User: The target is an Ltp family lipoprotein from Gordonia: MTATGSSQVFEQSPTTGTPGAESLATWEQTSAVAKAKEYLSIMAFSRAGLIDQLEYEGFSTADATYAVTEVEAQGAVDWNEQAAQKARDYRSMTAFSRQGLSEQLEYEGITSTQATYGVDHA
The starting binder is a nanobody: EVQLVESGGGLVQPGRSLTLSCAASGFTVSDAIMGWYRQAPGKQRELVAAITVRSIRYADSVKGRFTISRDNAKNSIYLQMNSLRPEDTALYYCAARLFFPTDRLYWGQGTQVTVSS

A model of the two together, with the target as the first chain:
């Protein structure tokens, strides 16, 4: 199922939409987007971690992935800044060398580039 | 199984104090970022206080009035709330952020605090 076309709030929403395009999101997709934004206001996540958090809330992998993709398309998340905040969170638990902190971030699936940014701005 | 059980909420008059407690099981509180969040009707959930083995943070709106603490022997955290105001009325949640095996945020069920005459 695919959501495509114009923004039609009156249509039955049978499909998933292309991120950033006009689409008719399902109830679950709309709820997952709202929850993703709520979590981003609470703490920092990697992309994979936010999907996991939504799955923990009971969303399917498909709806969780849709939600994070939609948040990216809306410009509502900056993964470099998320990496920086995650780095600060790790440092609140224990001391790290720069390389150790970068390795910890990458272990979670943060890209090398994001991890370097995160460590530099922690 | 990770569980967080809050207690200590209630109805109090402005200016009075309450202590919230959160008993944790399934993990050790010193291995987590522990915190208190609150959600008033019609508002987003917001951080009140967070504690780790190295640091404590407070929301600006509660600094000087609220104190978070941890008791490792009881595997619990507390929130001492002094000089309560009507705007402190909210559902208060204990939260735990565990980094392993997956970086995930866990919530308790919440305890209601109502500050009114």
Where do they meet?

Expert: On a mostly helical surface. The binder's CDR1 and CDR2 loops sit around target Met93, CDR3 reaches target Asp52, Tyr56 and Lys86, and the framework covers target Tyr39 and Ile42. Numbering is sequential along each chain, not by an antibody scheme. Every structure and binding outcome here is predicted, not measured.

User: In the binder, Asp31 grazes target Met93, Ile33 rests on target Asp89 and Met93, and Asp103 forms a salt bridge with target Lys86. What about Asp31 to Trp, Ile33 to His and Asp103 to Arg?

Expert: A large predicted loss, so the start remains the incumbent, the best design so far. No reliable pose emerges. Arg103 may repel target Lys86, but any of the edits could be responsible.

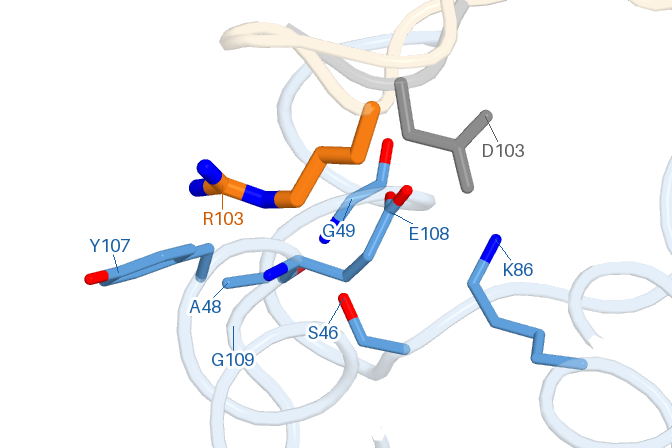
Asp103 to Arg near target Lys86 and Glu108, with the old side chain gray, the new one orange and target residues blue. Only one of the repeated predictions is pictured each time, with dashes for its possible hydrogen bonds; the text follows the consensus of the predictions, so the two can differ.

User: And Val53 to Ile, Arg54 to Gly and Ile56 to Thr? Val53 brushes target Met93, Arg54 hydrogen-bonds to the target backbone at Arg91 and Thr94, and Ile56 has no lasting contact.

Expert: Predicted binding is essentially unchanged, and the incumbent stays. None of the new residues holds a contact, but binder Phe99 and Phe100 gain interactions with target Tyr90, perhaps compensating.

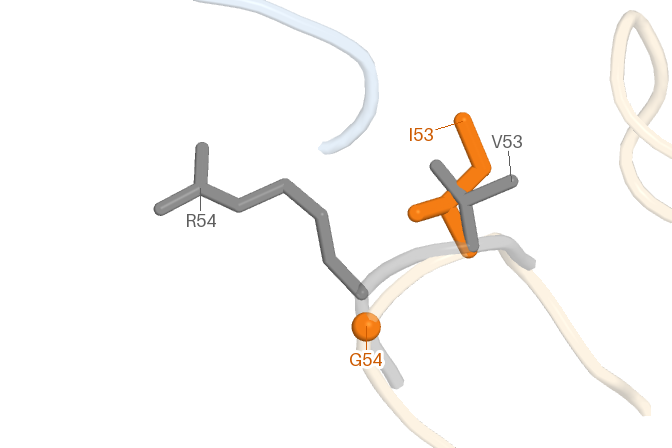
Arg54 to Gly and Val53 to Ile, with the old binder overlaid on the new pose.

User: What of Ser55 to Gly, Arg104 to Ser and Leu105 to Ile? Ser55 skims target Ser92, Arg104 pairs with target Asp52, and Leu105 meets target Met43 and Gln53.

Expert: They are predicted to diminish binding sharply. The variant cannot be placed with confidence; losing the arginine's salt bridge is one possible cause.

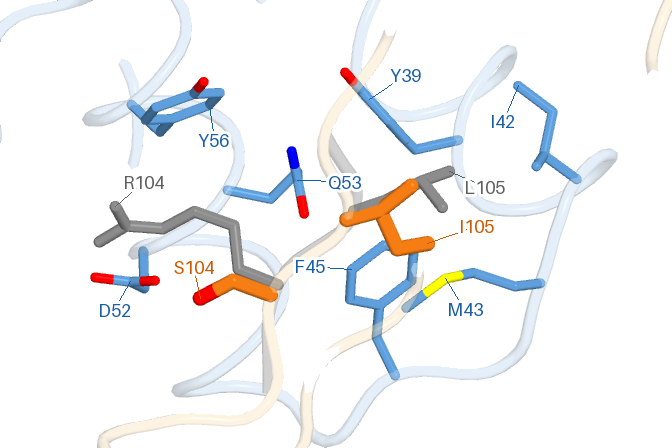
Leu105 to Ile and Arg104 to Ser, overlaid on the earlier pose near target Met43, Asp52 and Tyr56.

User: What about Val53 to Pro, where the valine only brushes target Met93?

Expert: This is a predicted gain, and the variant becomes the incumbent. Pro53 settles against target Met93, and binder Arg54 adds a backbone-to-backbone hydrogen bond with target Ser92. Proline's ring restricts the backbone, which may hold CDR2 in a shape that fits.

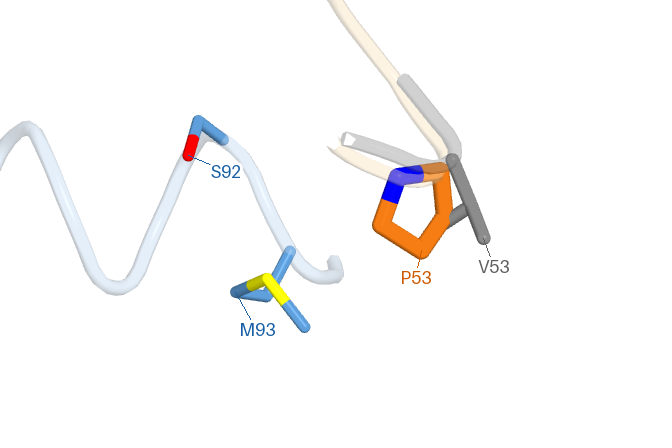
Val53 to Pro beside target Ser92 and Met93.

User: How do Arg97 to Ser, Phe100 to Thr and Arg104 to Tyr fare? The arginines form salt bridges with target Asp89 and Asp52 respectively, and Phe100 lies against target Tyr107.

Expert: They bring a predicted loss. Ser97 and Thr100 hardly reach the target, while Tyr104 rests on target Asp52 and Tyr56. Both salt bridges disappear, which plausibly contributes.

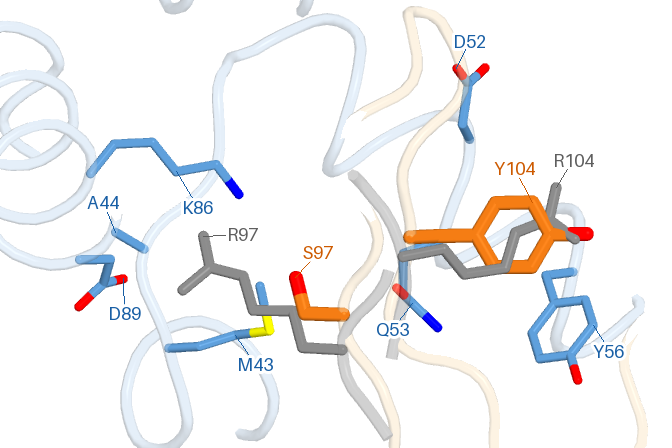
Arg104 to Tyr and Arg97 to Ser, with target Asp52, Tyr56 and Asp89.

User: And Ala32 to Lys? The alanine makes glancing contact with target Met93.

Expert: It is predicted to diminish binding. Lys32 finds no steady partner, and binder Thr52 loses contact with target Met93. The longer side chain may disturb nearby packing.

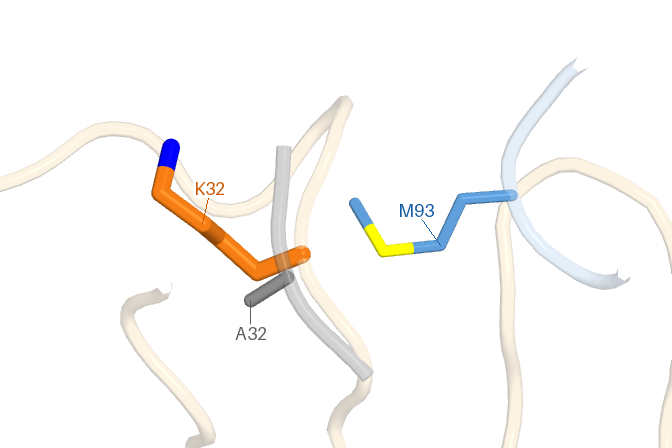
Ala32 to Lys near target Met93.

User: What does Arg104 to Tyr do alone? The arginine pairs with target Asp52 and leans on target Tyr56.

Expert: The result is a predicted loss. Tyrosine touches both residues but cannot form the salt bridge, suggesting that positive charge matters here beyond filling space.

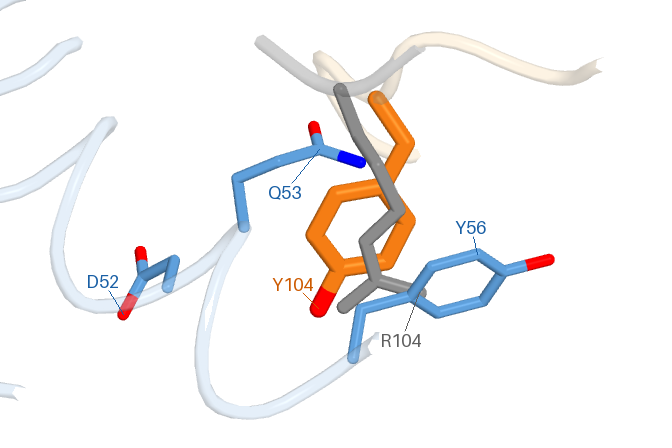
Arg104 to Tyr beside target Asp52 and Tyr56.

User: Consider Thr52 to Ser, Arg97 to Glu and Thr102 to Lys. Thr52 contacts target Ser92 and Met93, Arg97 pairs with target Asp89 near target Lys86, and Thr102 touches target Asp52.

Expert: Together they are predicted to boost binding, and all join Pro53 in the incumbent. Ser52 adds a hydrogen bond to target Ser92. New salt bridges link Glu97 to target Lys86, Lys102 to target Asp52, and binder Arg45 to target Glu38. Better charge matching is a likely reason, although Glu97 now sits near the target's negative Asp89.

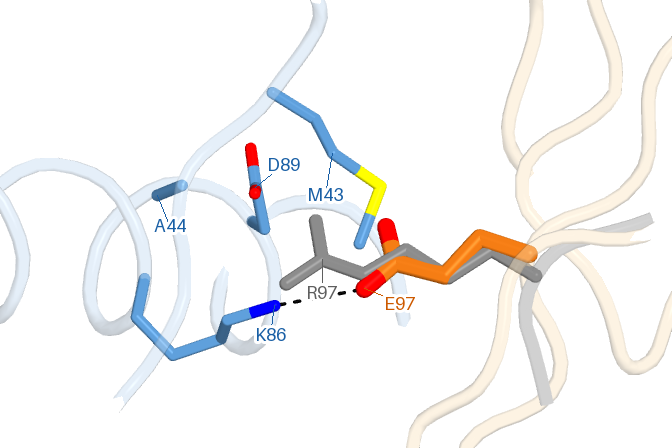
Arg97 to Glu among target Met43, Lys86 and Asp89.

User: Pro53 sits against target Met93. What happens with Pro53 to Phe?

Expert: A large predicted loss follows. Phenylalanine still contacts target Met93, so the contacts do not explain it; the loop may need proline's rigidity.

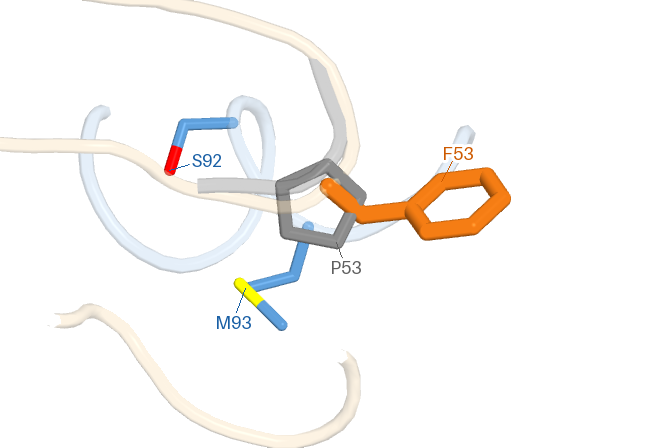
Pro53 to Phe beside target Ser92 and Met93.

User: What about Ser55 to Asp, Asp103 to Lys and Leu105 to Asn? Ser55 skims target Ser92, Asp103 pairs with target Lys86, and Leu105 nestles against target Tyr39 and Met43.

Expert: The predicted loss is large, with no dependable pose. Lys103 would probably face a like charge, and polar Asn105 may suit the greasy patch poorly, but neither edit is isolated.

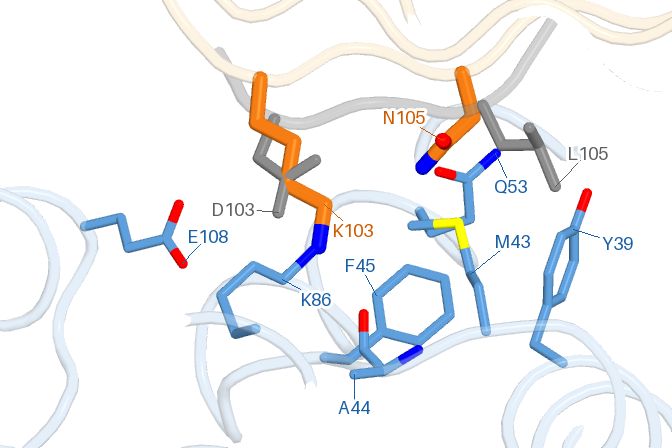
Asp103 to Lys and Leu105 to Asn, overlaid on the earlier pose near target Tyr39, Met43 and Lys86.

User: And the reversal, Ser52 to Thr? The serine hydrogen-bonds to both the backbone and side chain of target Ser92.

Expert: Predicted binding holds level, and the incumbent keeps Ser52. Threonine retains the bond to the backbone and touches target Met93, while a few contacts lapse, including binder Arg45's salt bridge. The earlier gain therefore probably owes more to Glu97, Lys102 or both.

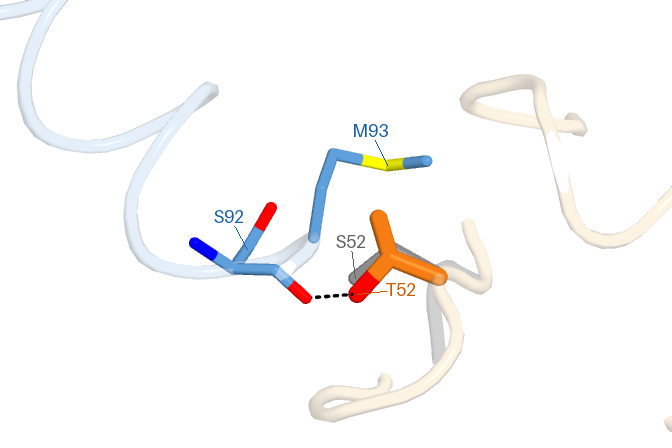
Ser52 to Thr beside target Ser92 and Met93.

User: What about Pro53 to Ile, at the contact with target Met93?

Expert: It is predicted to diminish binding greatly. Ile53 keeps that contact, but binder Arg54 loses its hydrogen bond to target Thr94, consistent with a change in loop shape.

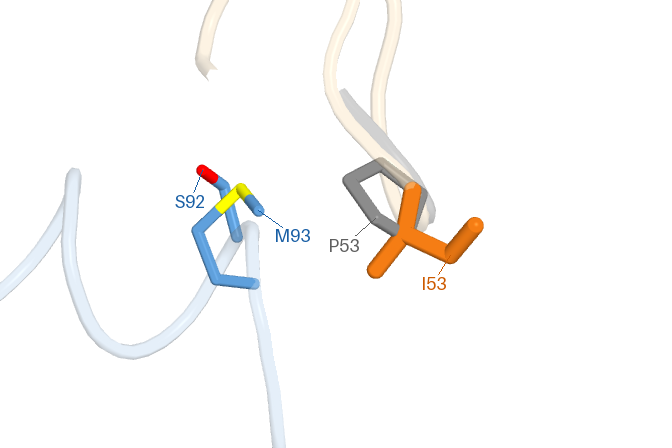
Pro53 to Ile beside target Ser92 and Met93.

User: Take Arg54 to Gly, Glu97 to Ala and Phe99 to Leu. Arg54 runs along target Arg91 through Ala95, Glu97 pairs with target Lys86, and Phe99 lies on target Tyr90 and Met93.

Expert: That variant shows a large predicted loss. Gly54 keeps only the backbone bond to target Ser92, and Leu99 trades target Met93 for Asp89. Salt bridges vanish at binder positions 97, 102 and 104, probably outweighing the contacts gained elsewhere.

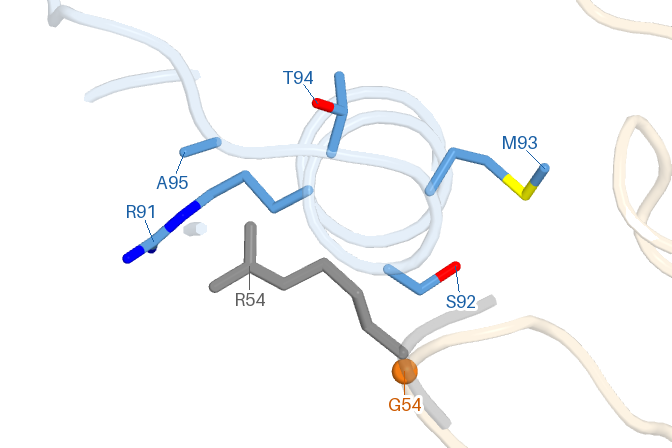
Arg54 to Gly along target Arg91 through Ala95.

User: How about Arg54 to His, Lys102 to Tyr and Tyr106 to Gln? Arg54 follows that same stretch, Lys102 pairs with target Asp52, and Tyr106 rests on target Tyr56.

Expert: These are predicted to diminish binding steeply. No trustworthy pose is available to explain why, though Tyr102 lacks the charge for a salt bridge.

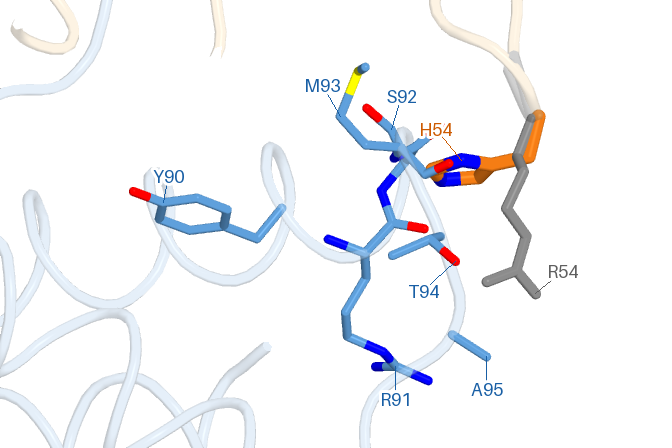
Arg54 to His, overlaid on the earlier pose along target Tyr90 through Ala95.

User: And Pro53 to Ser, Arg54 to Ser and Phe100 to Gln? Pro53 and Arg54 both touch target Met93, while Phe100 now has no stable partner.

Expert: The predicted loss is severe. Both serines hydrogen-bond to the backbone of target Ser92, and Gln100 stays unengaged. Those bonds apparently cannot replace the lost packing and rigidity.

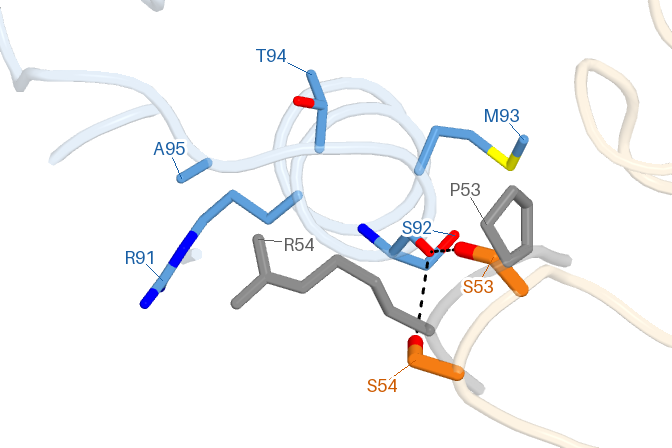
Arg54 to Ser and Pro53 to Ser near target Ser92, Met93 and Thr94.

User: Binder Ile33, Pro53 and Phe99 all touch target Met93. What of Ile33 to Thr, Pro53 to Lys and Phe99 to Ile?

Expert: They give a large predicted loss and no credible pose. Together they may dismantle the nonpolar cradle around that methionine.

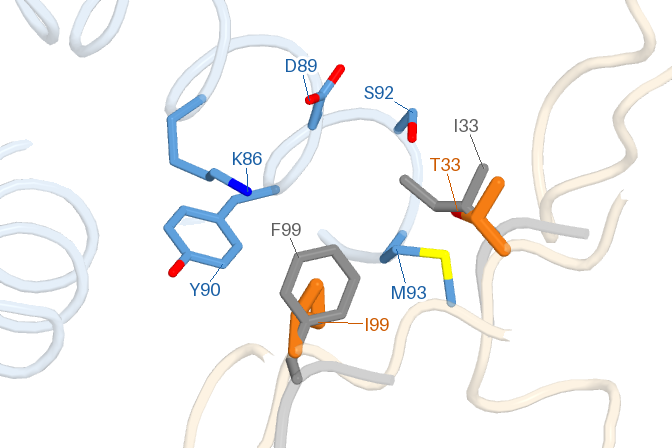
Phe99 to Ile and Ile33 to Thr near target Asp89, Tyr90 and Met93.

User: What does Ile33 to Glu do, where isoleucine rests on target Asp89 and Met93?

Expert: It is predicted to diminish binding substantially. Glu33 holds no contact, the pose shifts, and binder Ser52 lets go of target Ser92. A carboxylate probably fits badly between an acidic residue and a nonpolar one.

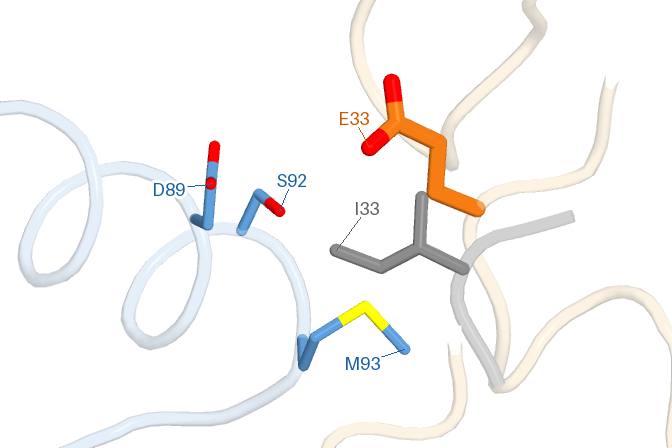
Ile33 to Glu near target Asp89, Ser92 and Met93.

User: And Pro53 to Gly, again where proline meets target Met93?

Expert: This carries a large predicted loss. Gly53 only grazes target Ser92 and Met93, and binder Arg54 loses its hydrogen bond to target Thr94 and its contact with target Ala95. Flexible glycine likely loosens the loop.

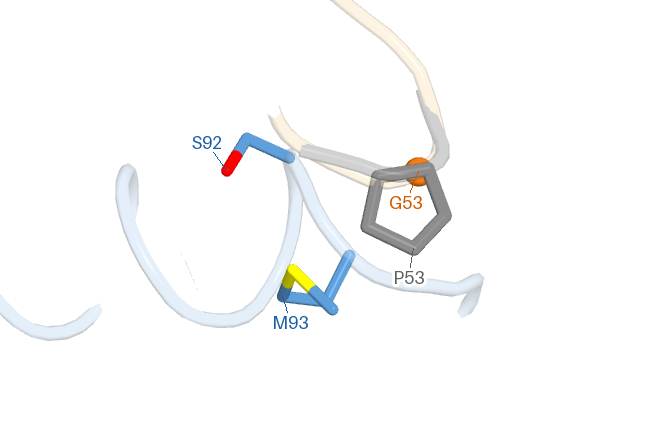
Pro53 to Gly beside target Ser92 and Met93.

User: Which design is best overall?

Expert: The incumbent with Thr52 to Ser, Val53 to Pro, Arg97 to Glu and Thr102 to Lys: EVQLVESGGGLVQPGRSLTLSCAASGFTVSDAIMGWYRQAPGKQRELVAAISPRSIRYADSVKGRFTISRDNAKNSIYLQMNSLRPEDTALYYCAAELFFPKDRLYWGQGTQVTVSS
It shows a large predicted gain over the start, with moderate confidence in the modelled interface.

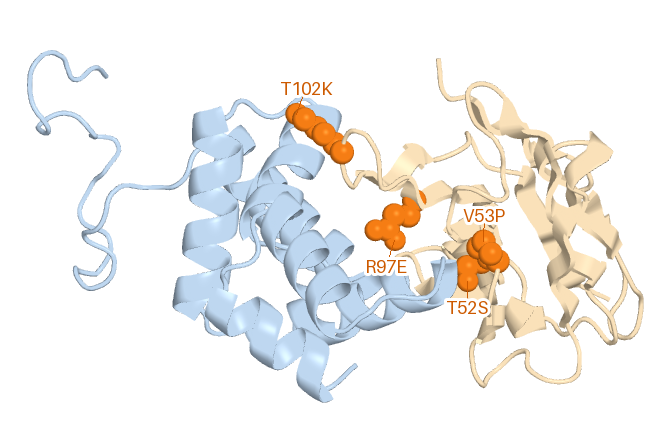
The whole final complex, with the target pale blue, the binder pale orange and side chains that differ from the start as orange spheres.

User: What does this target want from a binder?

Expert: The predictions favor nonpolar side chains around target Met93, supplied by binder Ile33, Pro53 and Phe99. Proline has the clearest support, beating valine, phenylalanine, isoleucine and glycine in single edits. Binder position 52 accepts serine or threonine. Binder Arg54 lines the neighboring target backbone, although one variant loses it without predicted cost.

They also favor matched charges in CDR3: acidic Glu97 and Asp103 toward target Lys86, and basic Lys102 and Arg104 toward target Asp52. Of these, only position 104 is tested alone. Binder Tyr37, Leu105 and Trp107 cover the target's Tyr39, Ile42 and Met43 patch, which appears to suit bulky hydrophobic groups.

The edits to avoid, by these predictions, are those that replace the binder's Pro53, put glutamate at 33 or lysine at 32, or trade Arg104's charge for tyrosine. Reversing the charge of binder Asp103 also looks risky, though that evidence comes only from combined edits.